# Nanobody variants against a Comamonadaceae excisionase

The target is excisionase from Comamonadaceae.

Target sequence: MKHTVTPKASTGTTVQPSIEPEWVLAAKYHELTGVTPTAVHQRRKEGKWLDGTHCAVINRRLYVNVRKADEWIRNQISQRQRAF

Starting nanobody, numbered sequentially along the chain: EVQLVESGGGLVQPGGSLTLSCAASGFTFSHNIMAWYRQAPGKKRELVAGILTIGRTFYMDSVKGRFTISRDNAKNSVYLQMNSLRAEDTAVYYCARLDIDDPSGPIEVDSWGQGTLVTVSS

Folding the sequences together gives this model.
Amino acid sequence: MKHTVTPKASTGTTVQPSIEPEWVLAAKYHELTGVTPTAVHQRRKEGKWLDGTHCAVINRRLYVNVRKADEWIRNQISQRQRAF
Amino acid sequence: EVQLVESGGGLVQPGGSLTLSCAASGFTFSHNIMAWYRQAPGKKRELVAGILTIGRTFYMDSVKGRFTISRDNAKNSVYLQMNSLRAEDTAVYYCARLDIDDPSGPIEVDSWGQGTLVTVSS
């Protein structure tokens, strides 16, 4: 029973989320990663980030799939490695 | 000006361990992907490990399970813990910064350190 021992502390220690968010608003993604919504829009416009995979527009709001964005970033770095 | 300064390289026996450090300055450290690359004599520079801005890590297959990358945003530093070292790990190791937020460009290394030599010899 892991839940019986841990009332949430409010003391400013690092809080680990129990579930990783899949989809976040582009503004939240910026807060988490430093990637601006401008970069997200441009990657989407250029076909680098695909709707339904890396990003989505729902009710005129831009969302980012954090795990898929991370996978894309890692693949970009790996593709550059092959060019060395 | 962006600066990346590596330290911790040296001579070590096979099976040994080393910790590399990279001190960074001149940019918002927490908003950049940091990575370690290495270049063995006569070989191309290759990615070893990277750490994303949210702390997730990735490794080339040859080092998985032996090397651990970490970062300390309060100290503007990135580290590479290297365990179970092998002769093929002998190389100059470079700290690198990758620009994650170029709206039109690819993700690529935009800054390199000067390198620190790791020699693994029997």

All structures and binding outcomes here are computed predictions, not assay measurements.

## The CDR2 and CDR3 loops

Design 1 puts alanine in place of the binder's Arg56 in CDR2 and serine in place of Pro106 in CDR3. Arg56 forms salt bridges with target Glu20 and Asp70, and Pro106 rests against target Arg80. Compared with the starting nanobody, this binder shows about the same predicted affinity. Ala56 only grazes target Arg74 and Ser106 has no stable partner. Elsewhere, binder Ser104 gains a backbone hydrogen bond to target Lys48, which may offset the losses. The start remains the working design.

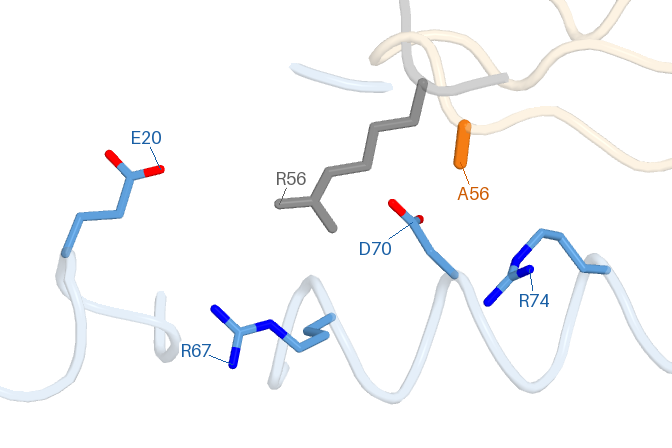
Alanine (orange) in place of Arg56 (gray), with target Glu20, Arg67, Asp70 and Arg74 (blue). Throughout, dashed lines are the polar contacts of just the one model drawn; the description keeps to bonds found in a majority of the models.

Design 2 has threonine in place of Ile54, a CDR2 residue that brushes target Leu32, Thr33, Val66 and Asp70. The predicted call: far better. Thr54 sits against Asp70 and hydrogen-bonds to it, while binder His31 gains contact with target Thr33, and Arg56 with target Arg67. A small hydroxyl-bearing side chain probably suits the carboxylate better than a hydrocarbon does. This becomes the working design.

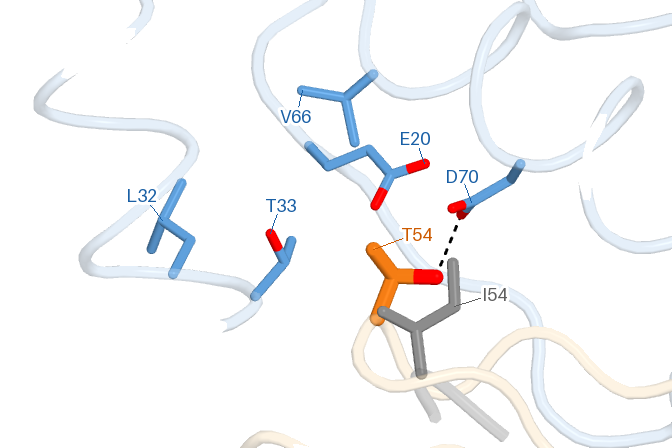
Threonine in place of Ile54, with target Leu32, Thr33, Val66 and Asp70.

Design 3 places glycine at Asp101 in CDR3. The aspartate contacts target Val35 and Thr36, hydrogen-bonding to the latter's backbone and side chain. Incorporating glycine is predicted to leave affinity about level, and the edit is not kept. Gly101 only skims target Ala39 and Arg43. The aspartate's bonds may do little more than repay the cost of stripping water from its charge.

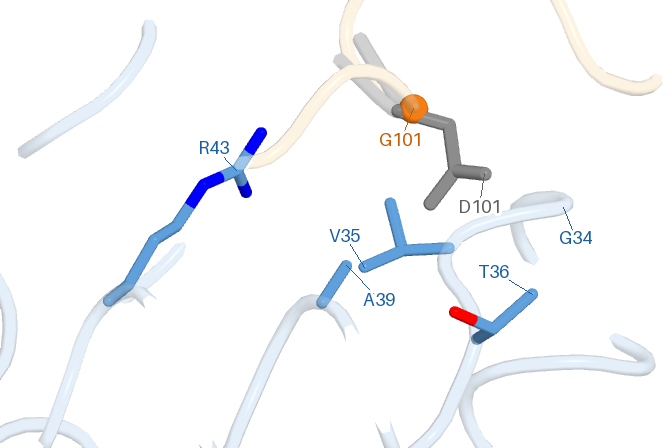
Glycine in place of Asp101, with target Val35, Thr36, Ala39 and Arg43.

Design 4 carries glutamate in place of Ser104, a CDR3 residue in faint contact with target Gln42, Glu46 and Lys48. Relative to the working design, it shows no real change in computed affinity. Glu104 finds no lasting partner and probably faces solvent, where a charge is easily tolerated. Serine stays.

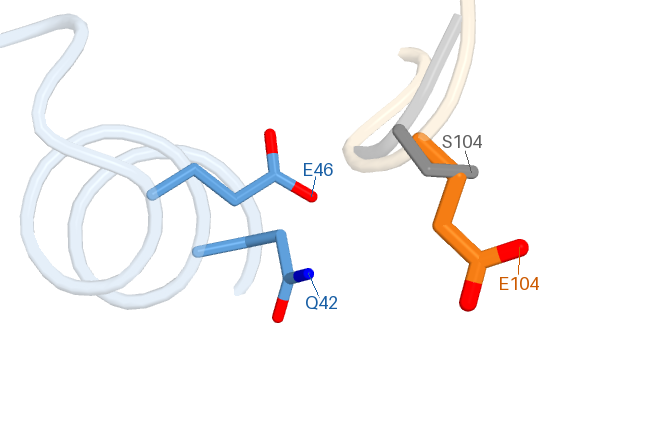
Glutamate in place of Ser104, with target Gln42 and Glu46.

## CDR2 and the surface around target Thr33 and Asp70

Design 5 puts leucine in place of the binder's Thr53, which lies against target Thr33. The modelled verdict: far worse. Leu53 still touches Thr33, so the contacts alone do not explain the drop. The site may be too tight for leucine, or may favor a hydroxyl.

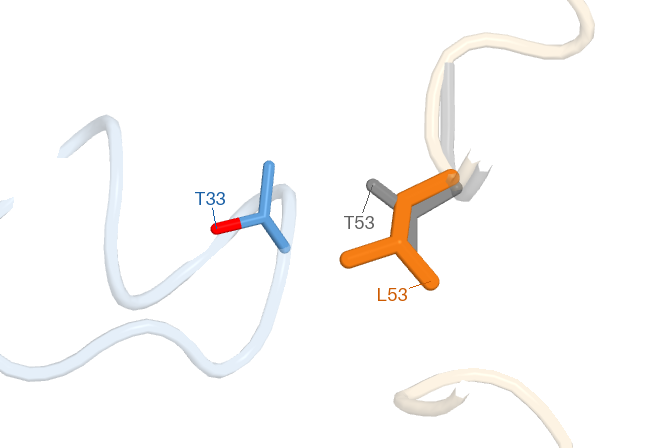
Leucine in place of Thr53, with target Thr33.

Design 6 combines aspartate in place of Arg56 with tyrosine in place of Pro106. In the working design, Arg56 leans on target Arg67 and forms a salt bridge with Asp70, while Pro106 has no consistent contact. Incorporating both edits is expected to reduce affinity. Asp56 pairs with target Arg74 but sits near the like-charged Asp70, and Tyr106 meets target Gln76 and Arg80. Repulsion is a plausible cause, though the two edits' effects cannot be separated.

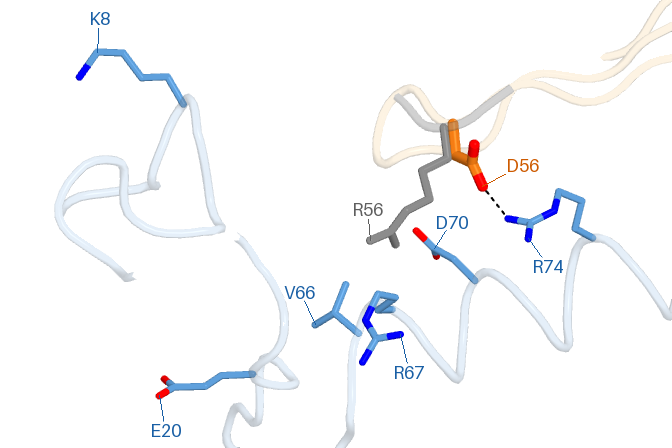
Aspartate in place of Arg56, with target Glu20, Arg67, Asp70 and Arg74.

Design 7 has histidine in place of Thr53, the neighbor of target Thr33. Against the working design, this binder shows a loss of predicted affinity. His53 keeps that contact, but framework Leu47 loses its backbone hydrogen bond to target Gln81. Both larger replacements fare poorly, which suggests that threonine's size or hydroxyl matters.

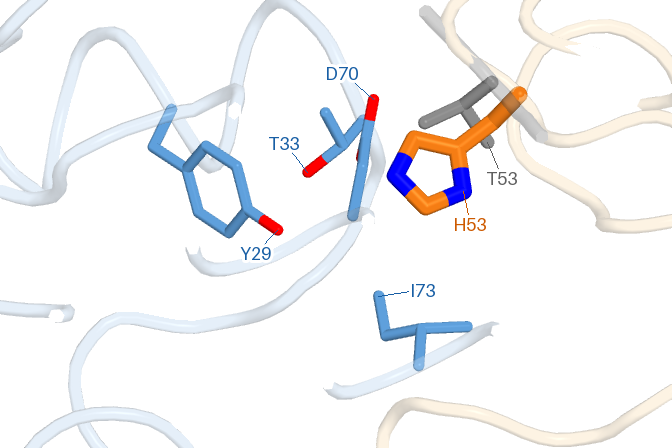
Histidine in place of Thr53, with target Tyr29, Thr33, Asp70 and Ile73.

Design 8 puts valine in place of Thr57, a CDR2 residue with no persistent target contact. The computed call: no appreciable difference. Val57 is equally uninvolved, so exchanging a hydroxyl for a methyl here probably changes little at the interface. Threonine stays.

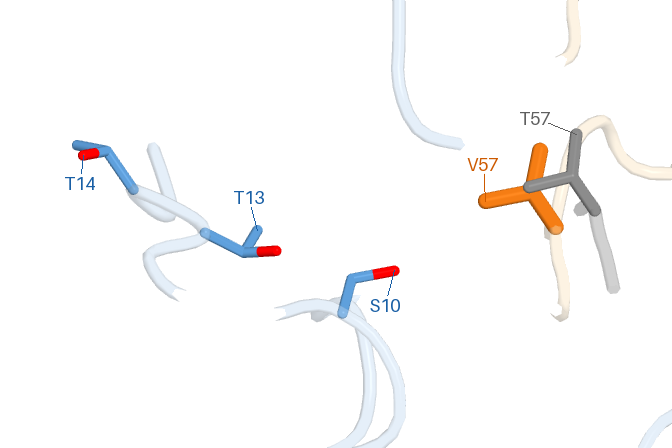
Valine in place of Thr57, with target Ser10, Thr13 and Thr14.

Design 9 pairs asparagine in place of Leu52 with tyrosine in place of Arg56. Both old residues touch target Asp70, the arginine through a salt bridge. Incorporating the pair is predicted to reduce affinity sharply. No reliable bound arrangement emerges, so the new contacts are unknown. Replacing two partners of Asp70 may undo this patch, but neither edit can be blamed alone.

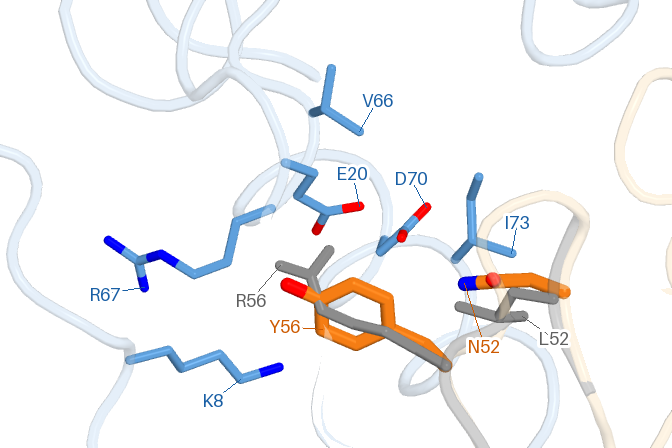
Asparagine in place of Leu52 and tyrosine in place of Arg56, overlaid on the earlier pose with target Arg67, Asp70 and Ile73.

## Along the target helix at Gln76 and Ile77

Design 10 has histidine in place of Leu98, which contacts target Ile77 from the base of CDR3. Compared with the working design, the binder shows a gain in predicted affinity. His98 touches the same residue, so the contacts offer no clear explanation. Its flat, partly polar ring may simply fit the space better. His98 joins Thr54 in the working design.

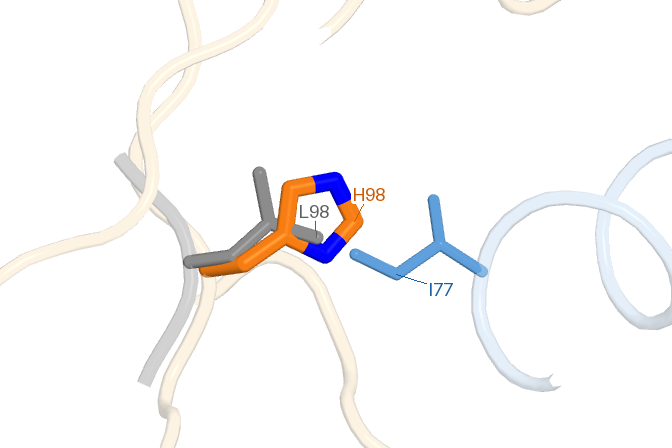
Histidine in place of Leu98, with target Ile77.

Design 11 puts tyrosine in place of the binder's Ile33, which meets target Ile77 from CDR1. The predicted call: far worse. Tyr33 still reaches Ile77, but binder Phe58 no longer does, and framework Lys44 loses a hydrogen bond to the backbone of target Phe84. The large ring likely crowds the side chains that share Ile77.

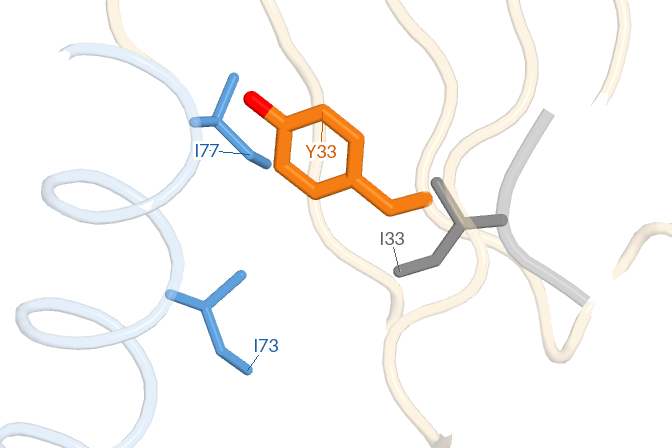
Tyrosine in place of Ile33, with target Ile73 and Ile77.

Design 12 carries glutamate in place of Ile107, a CDR3 residue now lying against target Gln76. Incorporating it is expected to lower affinity greatly. Glu107 holds no stable contact, and the nanobody shifts: its Pro103 moves onto target Trp72 and Ile73, while its Glu108 loses a salt bridge with target Arg80. A carboxylate probably suits this largely nonpolar helix face poorly.

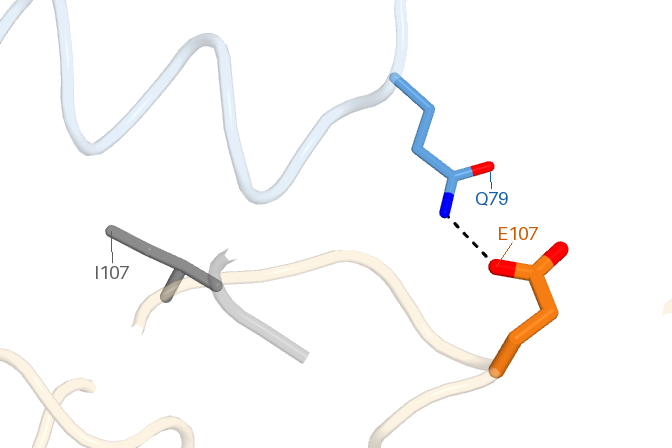
Glutamate in place of Ile107, with target Gln79 and the old binder overlaid on the new pose.

## From target Gly34 to Arg43, and across to Asp70

Design 13 has asparagine in place of Arg56 and leucine in place of Pro103. Arg56 contacts target Arg67 and Asp70, and Pro103 in CDR3 touches target Gln42. Relative to the working design, modelled affinity falls. Asn56 offers Asp70 a hydrogen bond instead of a salt bridge, and Leu103 settles on target Thr38 and Ala39. The lost charge, a more flexible CDR3 or both could be responsible.

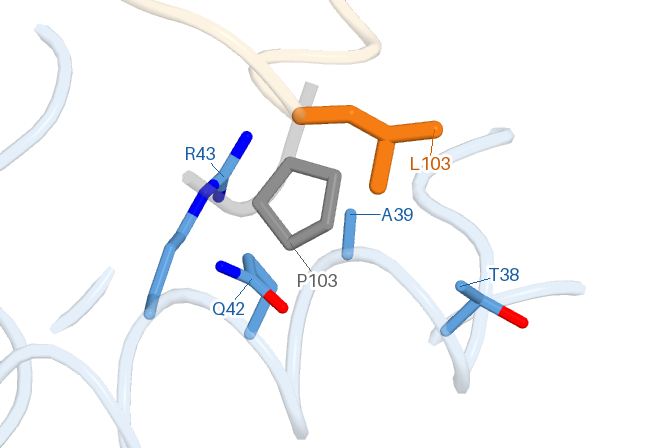
Leucine in place of Pro103, with target Thr38, Ala39, Gln42 and Arg43.

Design 14 puts arginine in place of Leu52, which rests on target Asp70. The computed verdict: far worse. The complex is too uncertain for contacts to be assigned. An opposite charge nearby does not guarantee a salt bridge, and this position probably needs leucine's compact, nonpolar shape.

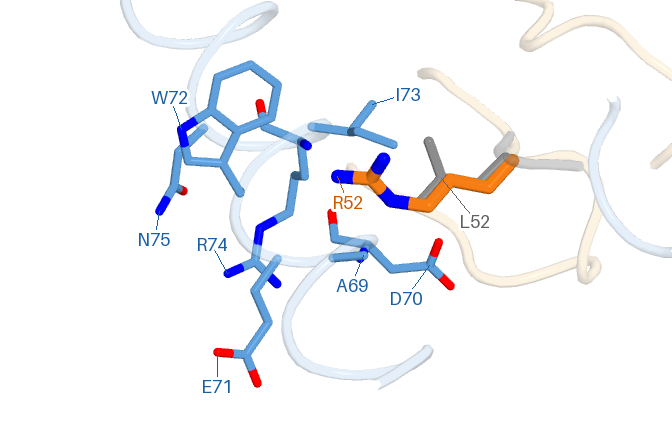
Arginine in place of Leu52, overlaid on the earlier pose with target Ala69 through Asn75.

Design 15 combines proline in place of Ile100 with asparagine in place of Asp101. Ile100 touches target Val35 and Ile73 and makes a backbone hydrogen bond to Arg43, while Asp101 bonds to target Thr36. Incorporating both is predicted to boost affinity. Pro100 gives up Ile73 but keeps the other contacts. Asn101 retains the Thr36 bonds, touches Val35 and adds a hydrogen bond to the backbone of target Gly34. An amide can donate hydrogen bonds where a carboxylate cannot, and proline may stiffen the loop, so either edit could contribute. Both enter the working design.

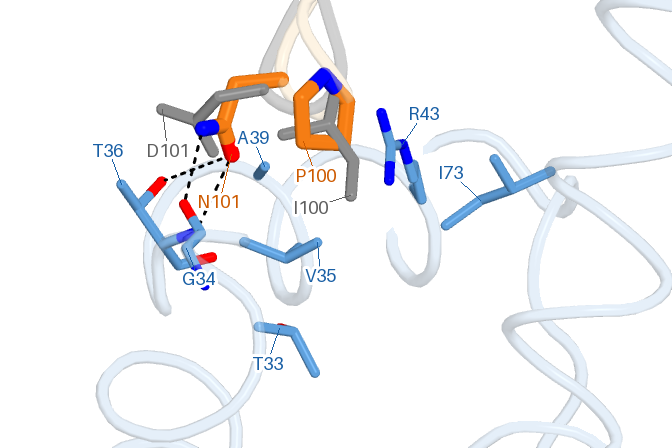
Proline in place of Ile100 and asparagine in place of Asp101, with target Gly34, Val35, Thr36, Arg43 and Ile73.

Design 16 has lysine in place of Leu52, beside target Asp70, and leucine in place of Asn101, which bonds to target Gly34 and Thr36. Compared with the working design, it shows a large loss of predicted affinity, and its placement on the target is unresolved. Lysine may disrupt position 52 as arginine seems to, and leucine's side chain cannot hydrogen-bond, but their shares are unknown.

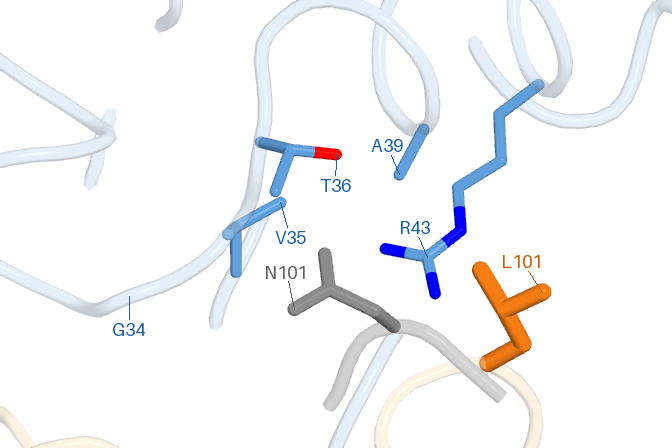
Leucine in place of Asn101, overlaid on the earlier pose with target Gly34, Val35 and Thr36.

## The whole interface

Design 15 is the best overall, with far better predicted binding than the start. It carries Thr54, His98, Pro100 and Asn101.

Its sequence: EVQLVESGGGLVQPGGSLTLSCAASGFTFSHNIMAWYRQAPGKKRELVAGILTTGRTFYMDSVKGRFTISRDNAKNSVYLQMNSLRAEDTAVYYCARHDPNDPSGPIEVDSWGQGTLVTVSS

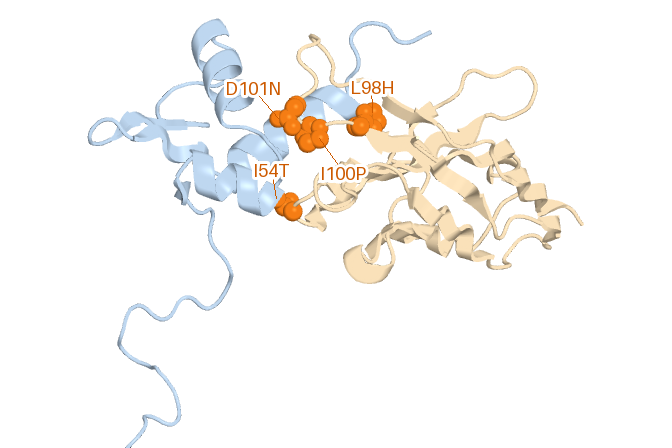
The final complex, with the target pale blue, the binder pale orange and side chains that differ from the start as orange spheres.

Around target Asp70 and Thr33, the predictions favor nonpolar Leu52 alongside the small hydroxyl-bearing Thr53 and Thr54. In the final model, Thr53 hydrogen-bonds to the Thr33 backbone and Thr54 to Asp70. Arg56 supplies a salt bridge of uncertain value, since it is never edited alone and one design with alanine there holds level.

At target Ile77, they favor a cluster of binder Ile33, Phe58, His98 and Ile107, with aliphatic side chains at 33 and 107. Along target Gly34 to Thr36, they favor rigid Pro100 together with the amide of Asn101. Binder positions 57 and 104 appear indifferent to the edits tried.

The predictions disfavor larger residues at binder positions 33 and 53, a long charged side chain at 52, and a negative charge at 107 or, less certainly, at 56.